# Nanobody substitutions at the interface with protein singed

Target, protein singed from Enterobacteriaceae: MITYITVEDVNSILGATWTDESKKAKSVLMANTWMNGLNLKLPRDKATHETIIPDDVKQAGAYAALAAANGGLYQKEN

Starting nanobody (VHH): DVQLQASGGGSVQAGGSLRLSCVASQNVSSFPYVGWYRQVPGSQRERVALIVGGGIYYAGSVEGRFTISRDNAKNSIYLQMNNLKPEDSAVYYCRALSHGLYWGQGTQVTVSS

Here is the predicted structure of the unmutated complex.
């Protein structure tokens, strides 16, 4: 499982008040799970073989965490 | 809530082209994730094409034939489908992320041999 974003990343991207502190860890876990399900082809560092997460992909992960906190990440179809 | 309305489906012969459109009720330039999915009866919806930030990602089965794009002036997301094959027949759905994750209503694409 790739870690796309941390609570600290989301705080940095959206501001520390994006949701209640009690919801942050679960919301970020849900966001990372959702992002892994997208199966994105990401670049890798040639020396370390670590996956590189581009900043704009981290931004998408932060919004997924916000959606999870709002109860809307795995919600019904429109 | 974000409302998404997909259109542009229809019937074509193999080798033909279609362009799907998805109009959003909110400004699409603010969506860090938009995409198109498709579904045949009895299966889960499968990813066709995504825009995630500045990156574009296609399913292998459509790469080189389909093009996803975004037109902020028209508040729309498009899927240009060229060289269509019978296996592309499905209901196509657009999807967007904002403060929640939203699906559009489906539009049927039918490709006959």
């Amino acid at each position: 499982m790739i870690t796309y974003i941390t609570v600290e990343d989301v705080n940095s991207i959206l501001g520390a008040t994006w949701t209640d502190e009690s919801k942050k860890a679960k919301s970020v876990l849900m966001a990372n799970t959702w992002m892994n399900g997208l199966n994105l082809k990401l670049p890798r560092d040639k020396a370390t073989h670590e996956t590189i997460i581009p900043d704009d992909v981290k931004q998408a992960g932060a919004y997924a965490a916000l959606a999870a906190a709002n109860g809307g990440l795995y919600q019904k179809e429109n | 809530d974000v409302q998404l309305q997909a259109s542009g489906g229809g019937s074509v012969q193999a080798g033909g082209s279609l362009r799907l459109s998805c109009v959003a009720s909110q400004n699409v330039s603010s969506f860090p994730y938009v995409g198109w999915y498709r579904q045949v009866p009895g299966s889960q919806r499968e990813r066709v094409a995504l825009i995630v930030g500045g990156g574009i990602y296609y399913a292998g089965s459509v790469e080189g034939r389909f093009t996803i794009s975004r037109d902020n002036a028209k508040n729309s997301i498009y899927l240009q489908m060229n060289n269509l094959k019978p296996e592309d027949s499905a209901v196509y759905y657009c999807r967007a992320l904002s403060h929640g994750l939203y699906w559009g209503q489906g539009t049927q694409v039918t490709v006959s041999s």

The site was a largely hydrophobic surface formed by helices and neighbouring loops. Target Trp34, Leu38, Leu40, Val57, Ala60, Tyr63, Ala64 and Leu73 met nonpolar side chains from the binder's CDR loops, while target Asp56, Asn70 and Gly72 formed hydrogen bonds with the binder's backbone. From the binder's framework, Arg45 made a salt bridge with target Glu77, and Trp103 lay against the same residue. Numbering is sequential along each chain and follows no antibody scheme.

Every structure and outcome here reflects how a prediction model saw the interface, and none was measured in a laboratory. Each variant was compared with its parent sequence, the best design up to that point.

## G53Y

Binder Gly53, in CDR2, only grazed target Asp56. Replacing it with tyrosine brought a large predicted loss of binding, and the nanobody could no longer be placed reliably on the target. The loop may lack room for a ring here, or may need a backbone shape that glycine adopts most easily.

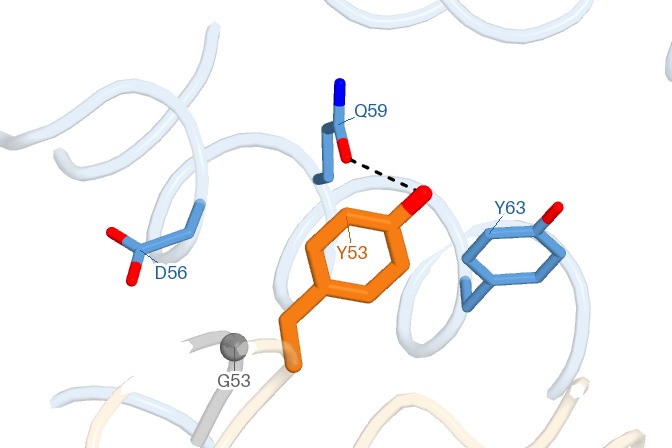
G53Y is shown near target Asp56, Gln59 and Tyr63, with the old residue in gray, the new side chain in orange and target residues in blue. These views use one predicted model apiece and draw its polar contacts as dashes; the text goes by what most predictions agree on, which may be fewer bonds.

## P32D+Y33R+G53K

Charged residues replaced binder Pro32, which rested on target Ala60 and Tyr63, binder Tyr33, which covered target Trp34 and Leu38, and binder Gly53. Computed binding went down sharply, with no dependable pose. Burying charge against nonpolar groups is costly, though losing Gly53 might have been enough by itself.

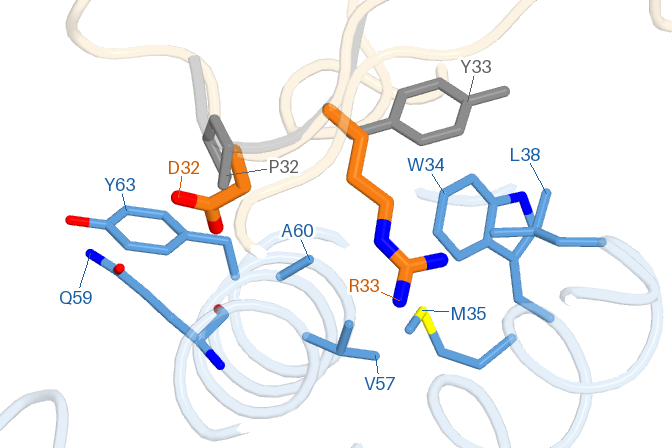
Y33R and P32D are laid onto the parent pose near target Trp34, Leu38, Ala60 and Tyr63.

## G53A+L101N+Y102W

This variant added a methyl group at binder Gly53 and altered CDR3. There, Leu101 lay against target Trp34 and Leu73 and shared a backbone hydrogen bond with target Gly72, while binder Tyr102 had no lasting contact. The predicted loss was large, and the binding mode became uncertain. Asparagine probably substitutes poorly for leucine on a hydrophobic patch, but its effect was not isolated.

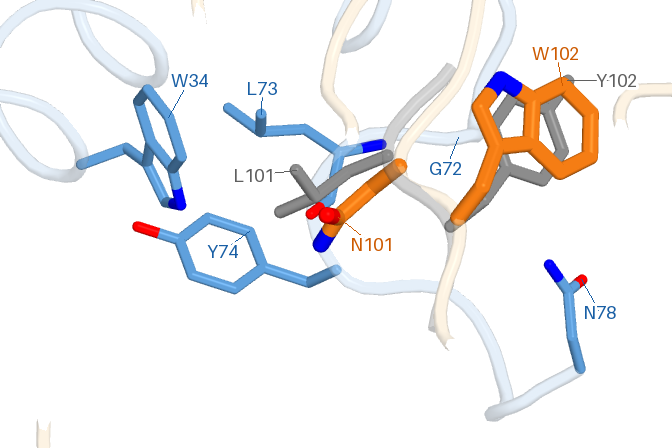
L101N and Y102W are overlaid on the parent pose beside target Trp34, Gly72, Leu73 and Tyr74.

## P32E+G53L+G100R

Glutamate replaced binder Pro32 over target Ala60 and Tyr63, and leucine replaced binder Gly53. Arginine took the place of binder Gly100, which skimmed target Ala67 and Gly72. Together they were predicted to diminish binding greatly. No trustworthy complex emerged, leaving charge at position 32 and bulk at 53 as plausible but unseparated causes.

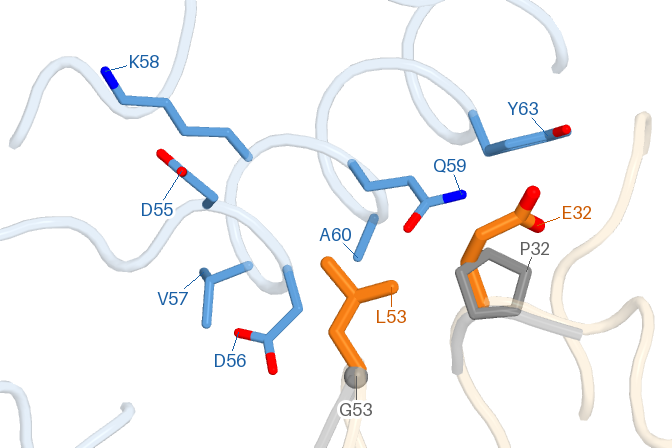
P32E and G53L are placed on the parent pose near target Asp56, Val57, Ala60 and Tyr63.

## P32A

Alanine alone replaced the CDR1 proline that sat on target Ala60 and Tyr63. Computed binding fell steeply. Binder Ala32 still touched those residues, but over in CDR3 the backbone of His99 lost its hydrogen bond to target Asn70. Proline's ring may provide both a fuller fit and a rigidity that helps seat the whole nanobody.

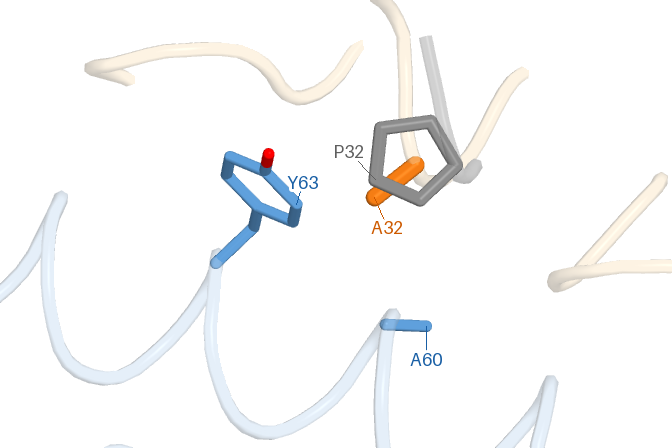
P32A is shown against target Ala60 and Tyr63.

## Y57S+H99L+G100M

These substitutions changed binder Tyr57, which leaned on target Leu40, binder His99, whose backbone bonded to target Asn70, and the adjacent Gly100. The result was a large predicted loss with no reliable placement. Serine is probably too small to cover Leu40, although the CDR3 changes may also have contributed.

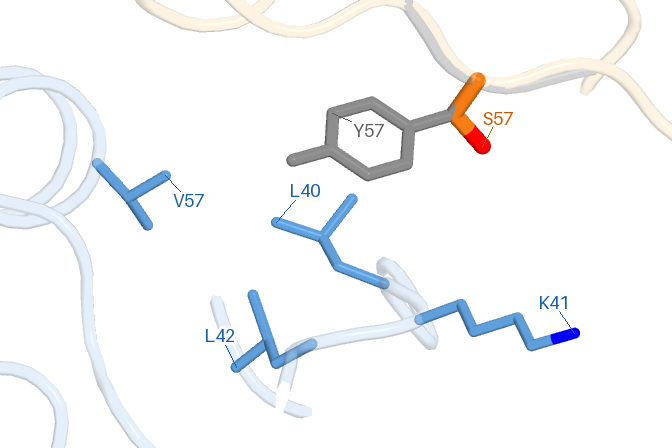
Y57S is laid onto the parent pose near target Leu40, Lys41, Leu42 and Val57.

## V28I+S29Y+L101F

Binder Val28 and Ser29, CDR1 residues without stable target contacts, were enlarged along with binder Leu101, which met target Trp34 and Leu73. Predicted binding dropped heavily, and the pose was unresolved. Phenylalanine preserves hydrophobicity, so the patch may be selective for shape, unless the CDR1 changes were responsible.

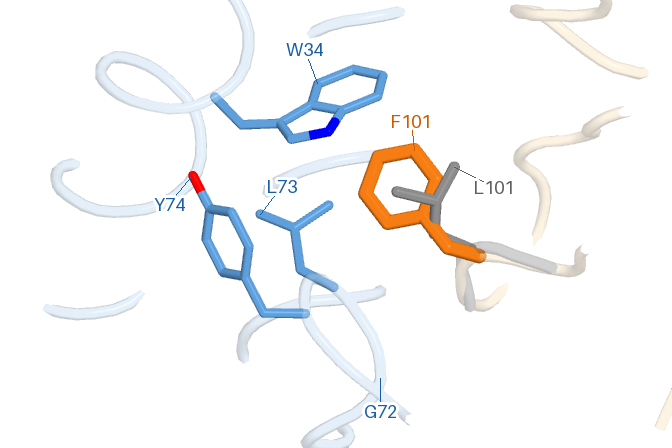
L101F is overlaid on the parent pose beside target Trp34, Gly72, Leu73 and Tyr74.

## Y33E

Binder Tyr33, whose ring lay across target Trp34 and Leu38, became glutamate. This gave a predicted gain, and the variant became the parent sequence. Glu33 kept contact with Trp34 but not Leu38, and binder Arg95 now settled against Trp34 too. Removing the ring may have made room for the arginine, whose charged group can interact favorably with an indole.

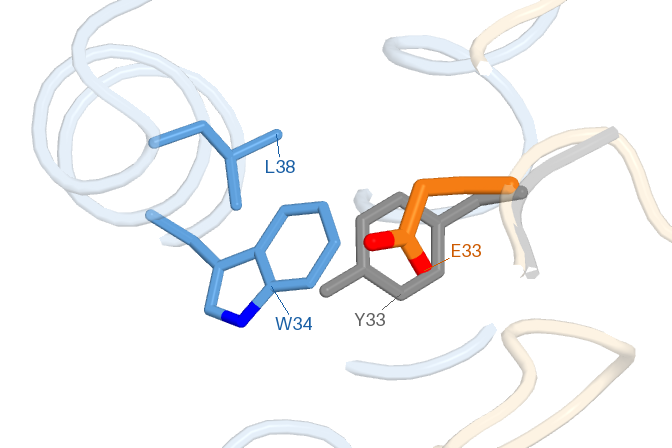
Y33E is shown beside target Trp34 and Leu38.

## L101R

With Glu33 in place, arginine replaced binder Leu101 at the patch formed by target Trp34, Gly72 and Leu73. Computed binding went down by a wide margin, and no convincing pose remained. This single substitution showed that position 101 mattered in its own right, probably because a long, charged side chain cannot reproduce leucine's compact nonpolar fit.

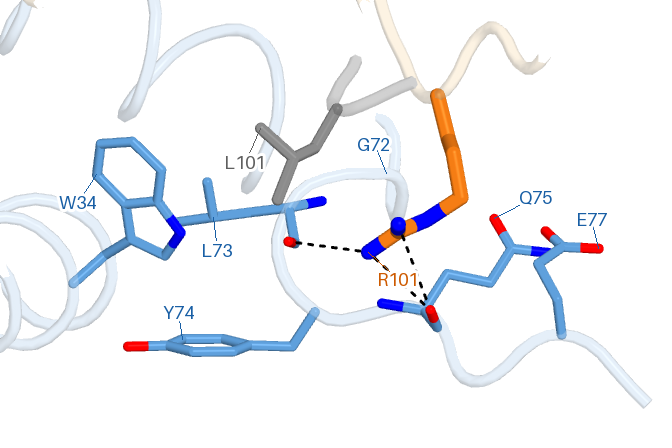
L101R is shown near target Trp34, Gly72, Leu73 and Glu77.

## Y57L

Leucine replaced binder Tyr57, the CDR2 ring resting on target Leu40. The substitution was predicted to diminish binding. Leu57 still reached Leu40, but the nanobody shifted, parting binder Val52 from target Val57 and binder Arg95 from target Trp34. The broad ring apparently helped set an orientation on which other contacts depended.

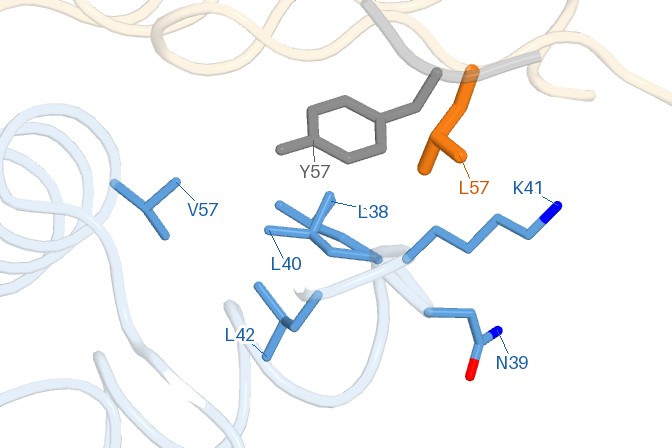
Y57L is shown with target Leu38, Leu40, Lys41 and Val57.

## V52Y+L97H+L101E

This variant changed binder Val52, which contacted target Leu40 and Val57, binder Leu97, nestled among target Trp34, Tyr63 and Ala64, and binder Leu101, next to target Trp34 and Leu73. A large predicted loss followed, without a well-defined complex. Making both leucines polar probably undermined the hydrophobic contact around Trp34, and tyrosine may have crowded position 52.

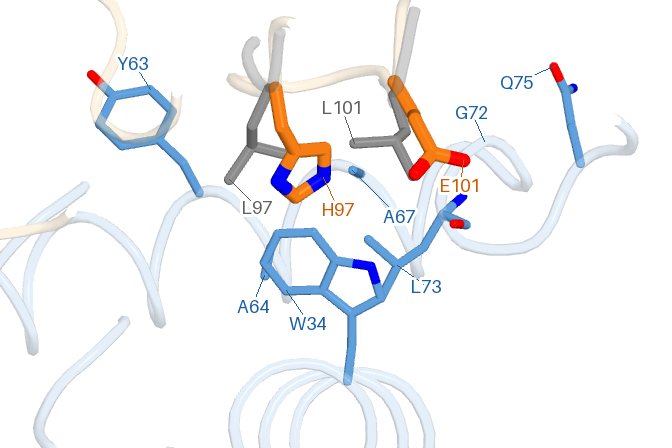
L97H and L101E are placed on the parent pose near target Trp34, Tyr63, Ala64 and Leu73.

## V52I+H99D+G100R

Binder Val52, on target Leu40 and Val57, grew by one carbon. In CDR3, aspartate replaced His99, whose backbone bonded to target Asn70, and arginine replaced Gly100, which brushed target Ala67 and Gly72. Computed binding went up, and all three substitutions joined Y33E in the parent sequence.

Binder Ile52 kept valine's partners, Asp99 kept the backbone bond, and Arg100 lay against target Gly72, while binder Glu33 eased away from target Trp34. Fuller packing at position 52 or the added contact at 100 could explain the gain, but none of the three was tested alone.

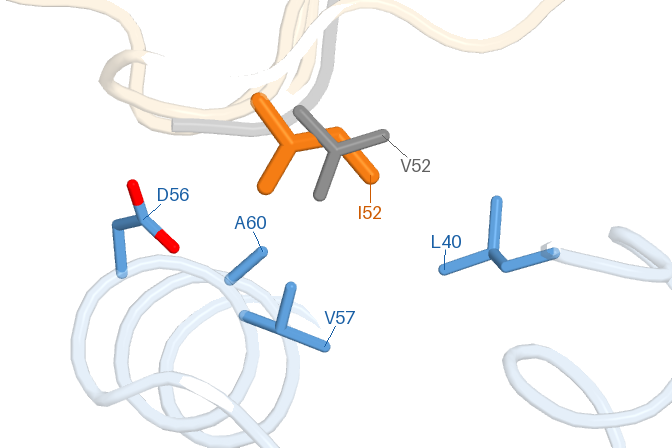
V52I is shown among target Leu40, Asp56, Val57 and Ala60.

## L50R+G53L+L101G

Binder Leu50, which by now touched target Leu38, became arginine, and binder Gly53 became leucine. Binder Leu101 gave up the side chain that met target Trp34 and Leu73. The combination was predicted to diminish binding severely and left the pose in doubt. Any of the three could have contributed, since two removed nonpolar contacts and the other added bulk where tyrosine had fared badly.

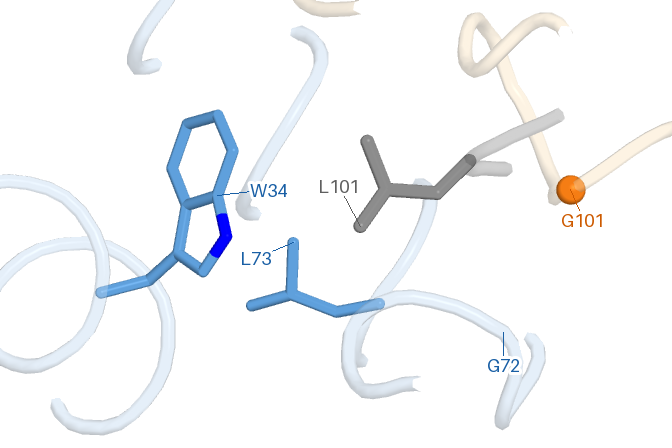
L101G is shown beside target Trp34, Gly72 and Leu73.

## P32F+L97D+D99G

Binder Pro32 and Leu97 both contacted target Ala60 and Tyr63, with Leu97 also reaching target Trp34 and Ala64. They were replaced together with binder Asp99, the backbone partner of target Asn70. Computed binding fell far below that of the parent sequence, and no credible pose was found. Aspartate would probably be costly to bury at 97, and phenylalanine lacks proline's backbone constraint.

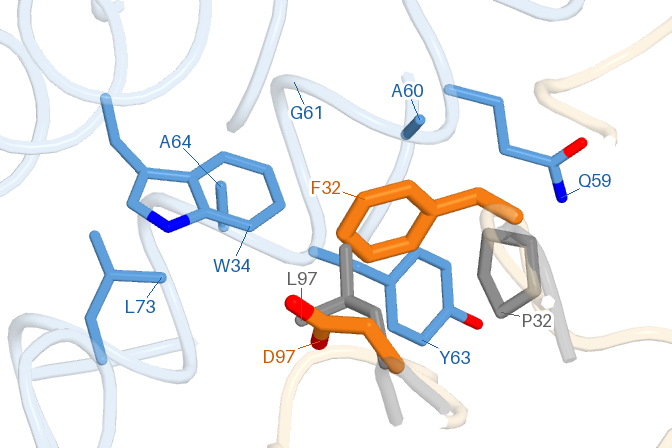
P32F and L97D are laid onto the parent pose near target Trp34, Ala60, Tyr63 and Ala64.

## G53S+G55A+R100K

Small side chains were added at binder Gly53 and Gly55, both at the fringe of target Asp56, and lysine replaced binder Arg100 on target Gly72. The predicted loss was large. Binder Ser53 pressed against Asp56, Ala55 had no stable contact, and Lys100 touched target Asn70 and Gly72. Meanwhile, binder Gly54 lost its backbone hydrogen bond to Asp56, suggesting that the shape of this glycine-rich turn mattered more than added contact.

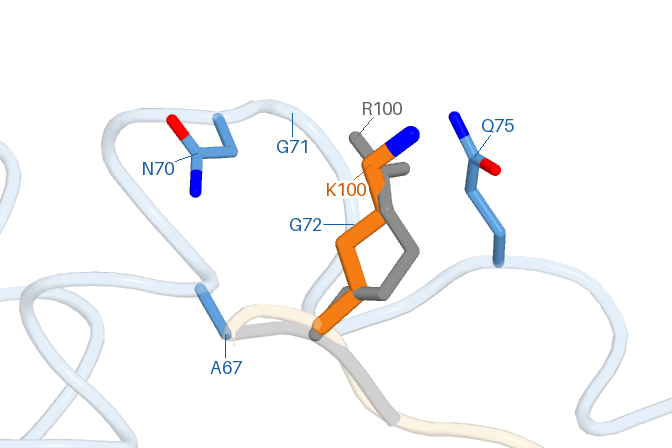
R100K is shown near target Ala67, Asn70, Gly71 and Gly72.

## G53D+G54P+L101P

Aspartate replaced binder Gly53, and prolines replaced binder Gly54 and Leu101, whose backbones bonded to target Asp56 and Gly72, respectively. Predicted binding declined sharply, with no settled placement. Proline restricts the backbone and has no amide hydrogen to donate, so it may have disrupted those bonds. The new aspartate may also have repelled Asp56.

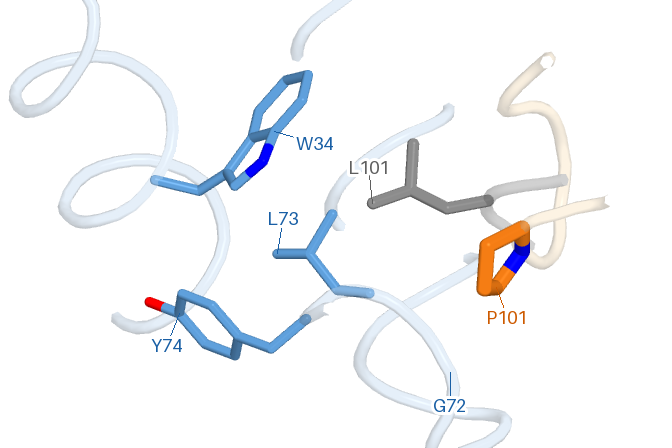
L101P is shown with target Trp34, Gly72, Leu73 and Tyr74.

## E33Y+I52V+R100G

Three binder positions reverted to their starting residues: Glu33, in light contact with target Trp34 and Ala60; Ile52, on target Leu40 and Val57; and Arg100, on target Gly72. Computed binding went down, so the parent sequence was kept.

Binder Tyr33 again covered target Trp34 and Leu38, while binder Arg95 and Leu50 lost their respective contacts with them. Binder Val52 touched only target Leu40, binder Gly100 made glancing contact, and binder Tyr57 picked up target Lys41. This fits the idea that Tyr33 competes with its neighbours for the same surface, though the other reversions may share responsibility.

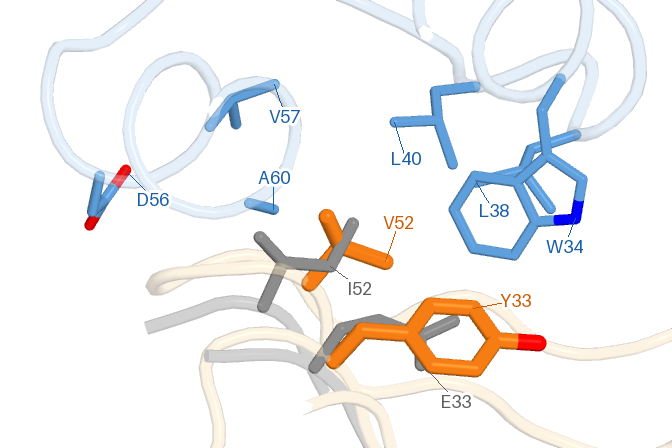
I52V and E33Y are shown near target Trp34, Leu38, Leu40 and Val57.

## Y33E+V52I+H99D+G100R

The best design overall carried these four substitutions: DVQLQASGGGSVQAGGSLRLSCVASQNVSSFPEVGWYRQVPGSQRERVALIIGGGIYYAGSVEGRFTISRDNAKNSIYLQMNNLKPEDSAVYYCRALSDRLYWGQGTQVTVSS

It showed a large predicted gain over the start, with a confidently modelled interface. Binder Arg47 formed a hydrogen bond to the backbone of target Leu38, while the original framework contacts with target Glu77 no longer featured.

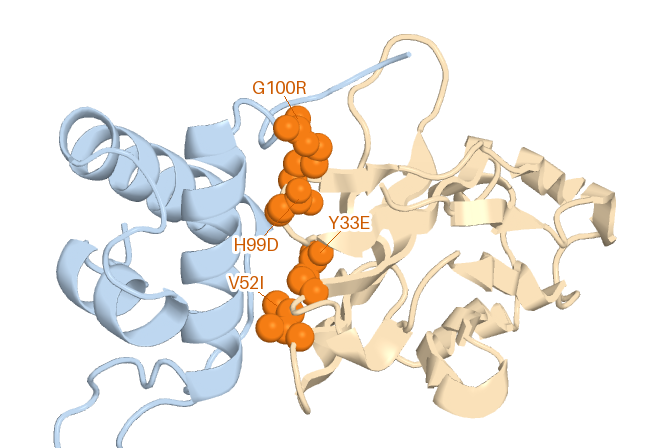
The whole final complex is shown with the target in pale blue, the binder in pale orange and side chains that differ from the start as orange spheres.

## What this target wants from a binder

The predictions favor compact nonpolar side chains at the centre of the site: binder Leu97 and Leu101 around target Trp34, and binder Pro32 on target Ala60 and Tyr63. Alongside these, they favor binder Leu50 on target Leu38, a branched aliphatic residue at binder position 52 on target Leu40 and Val57, and tyrosine over leucine at binder position 57. Glutamate was preferred to tyrosine at binder position 33, possibly because it lets binder Arg95 reach Trp34. Charge was accommodated at binder positions 99 and 100, although its separate benefit is unknown.

They also favor preserving the backbone hydrogen bonds from binder positions 54, 99 and 101 to target Asp56, Asn70 and Gly72. Every variant that replaced binder Pro32, Gly53, Leu97 or Leu101 suffered a large predicted loss, although Leu97 was changed only in combination. On this evidence, the changes to avoid are side chains added to the CDR2 glycine turn, removal of the CDR1 proline, and polar or charged replacements for the central leucines.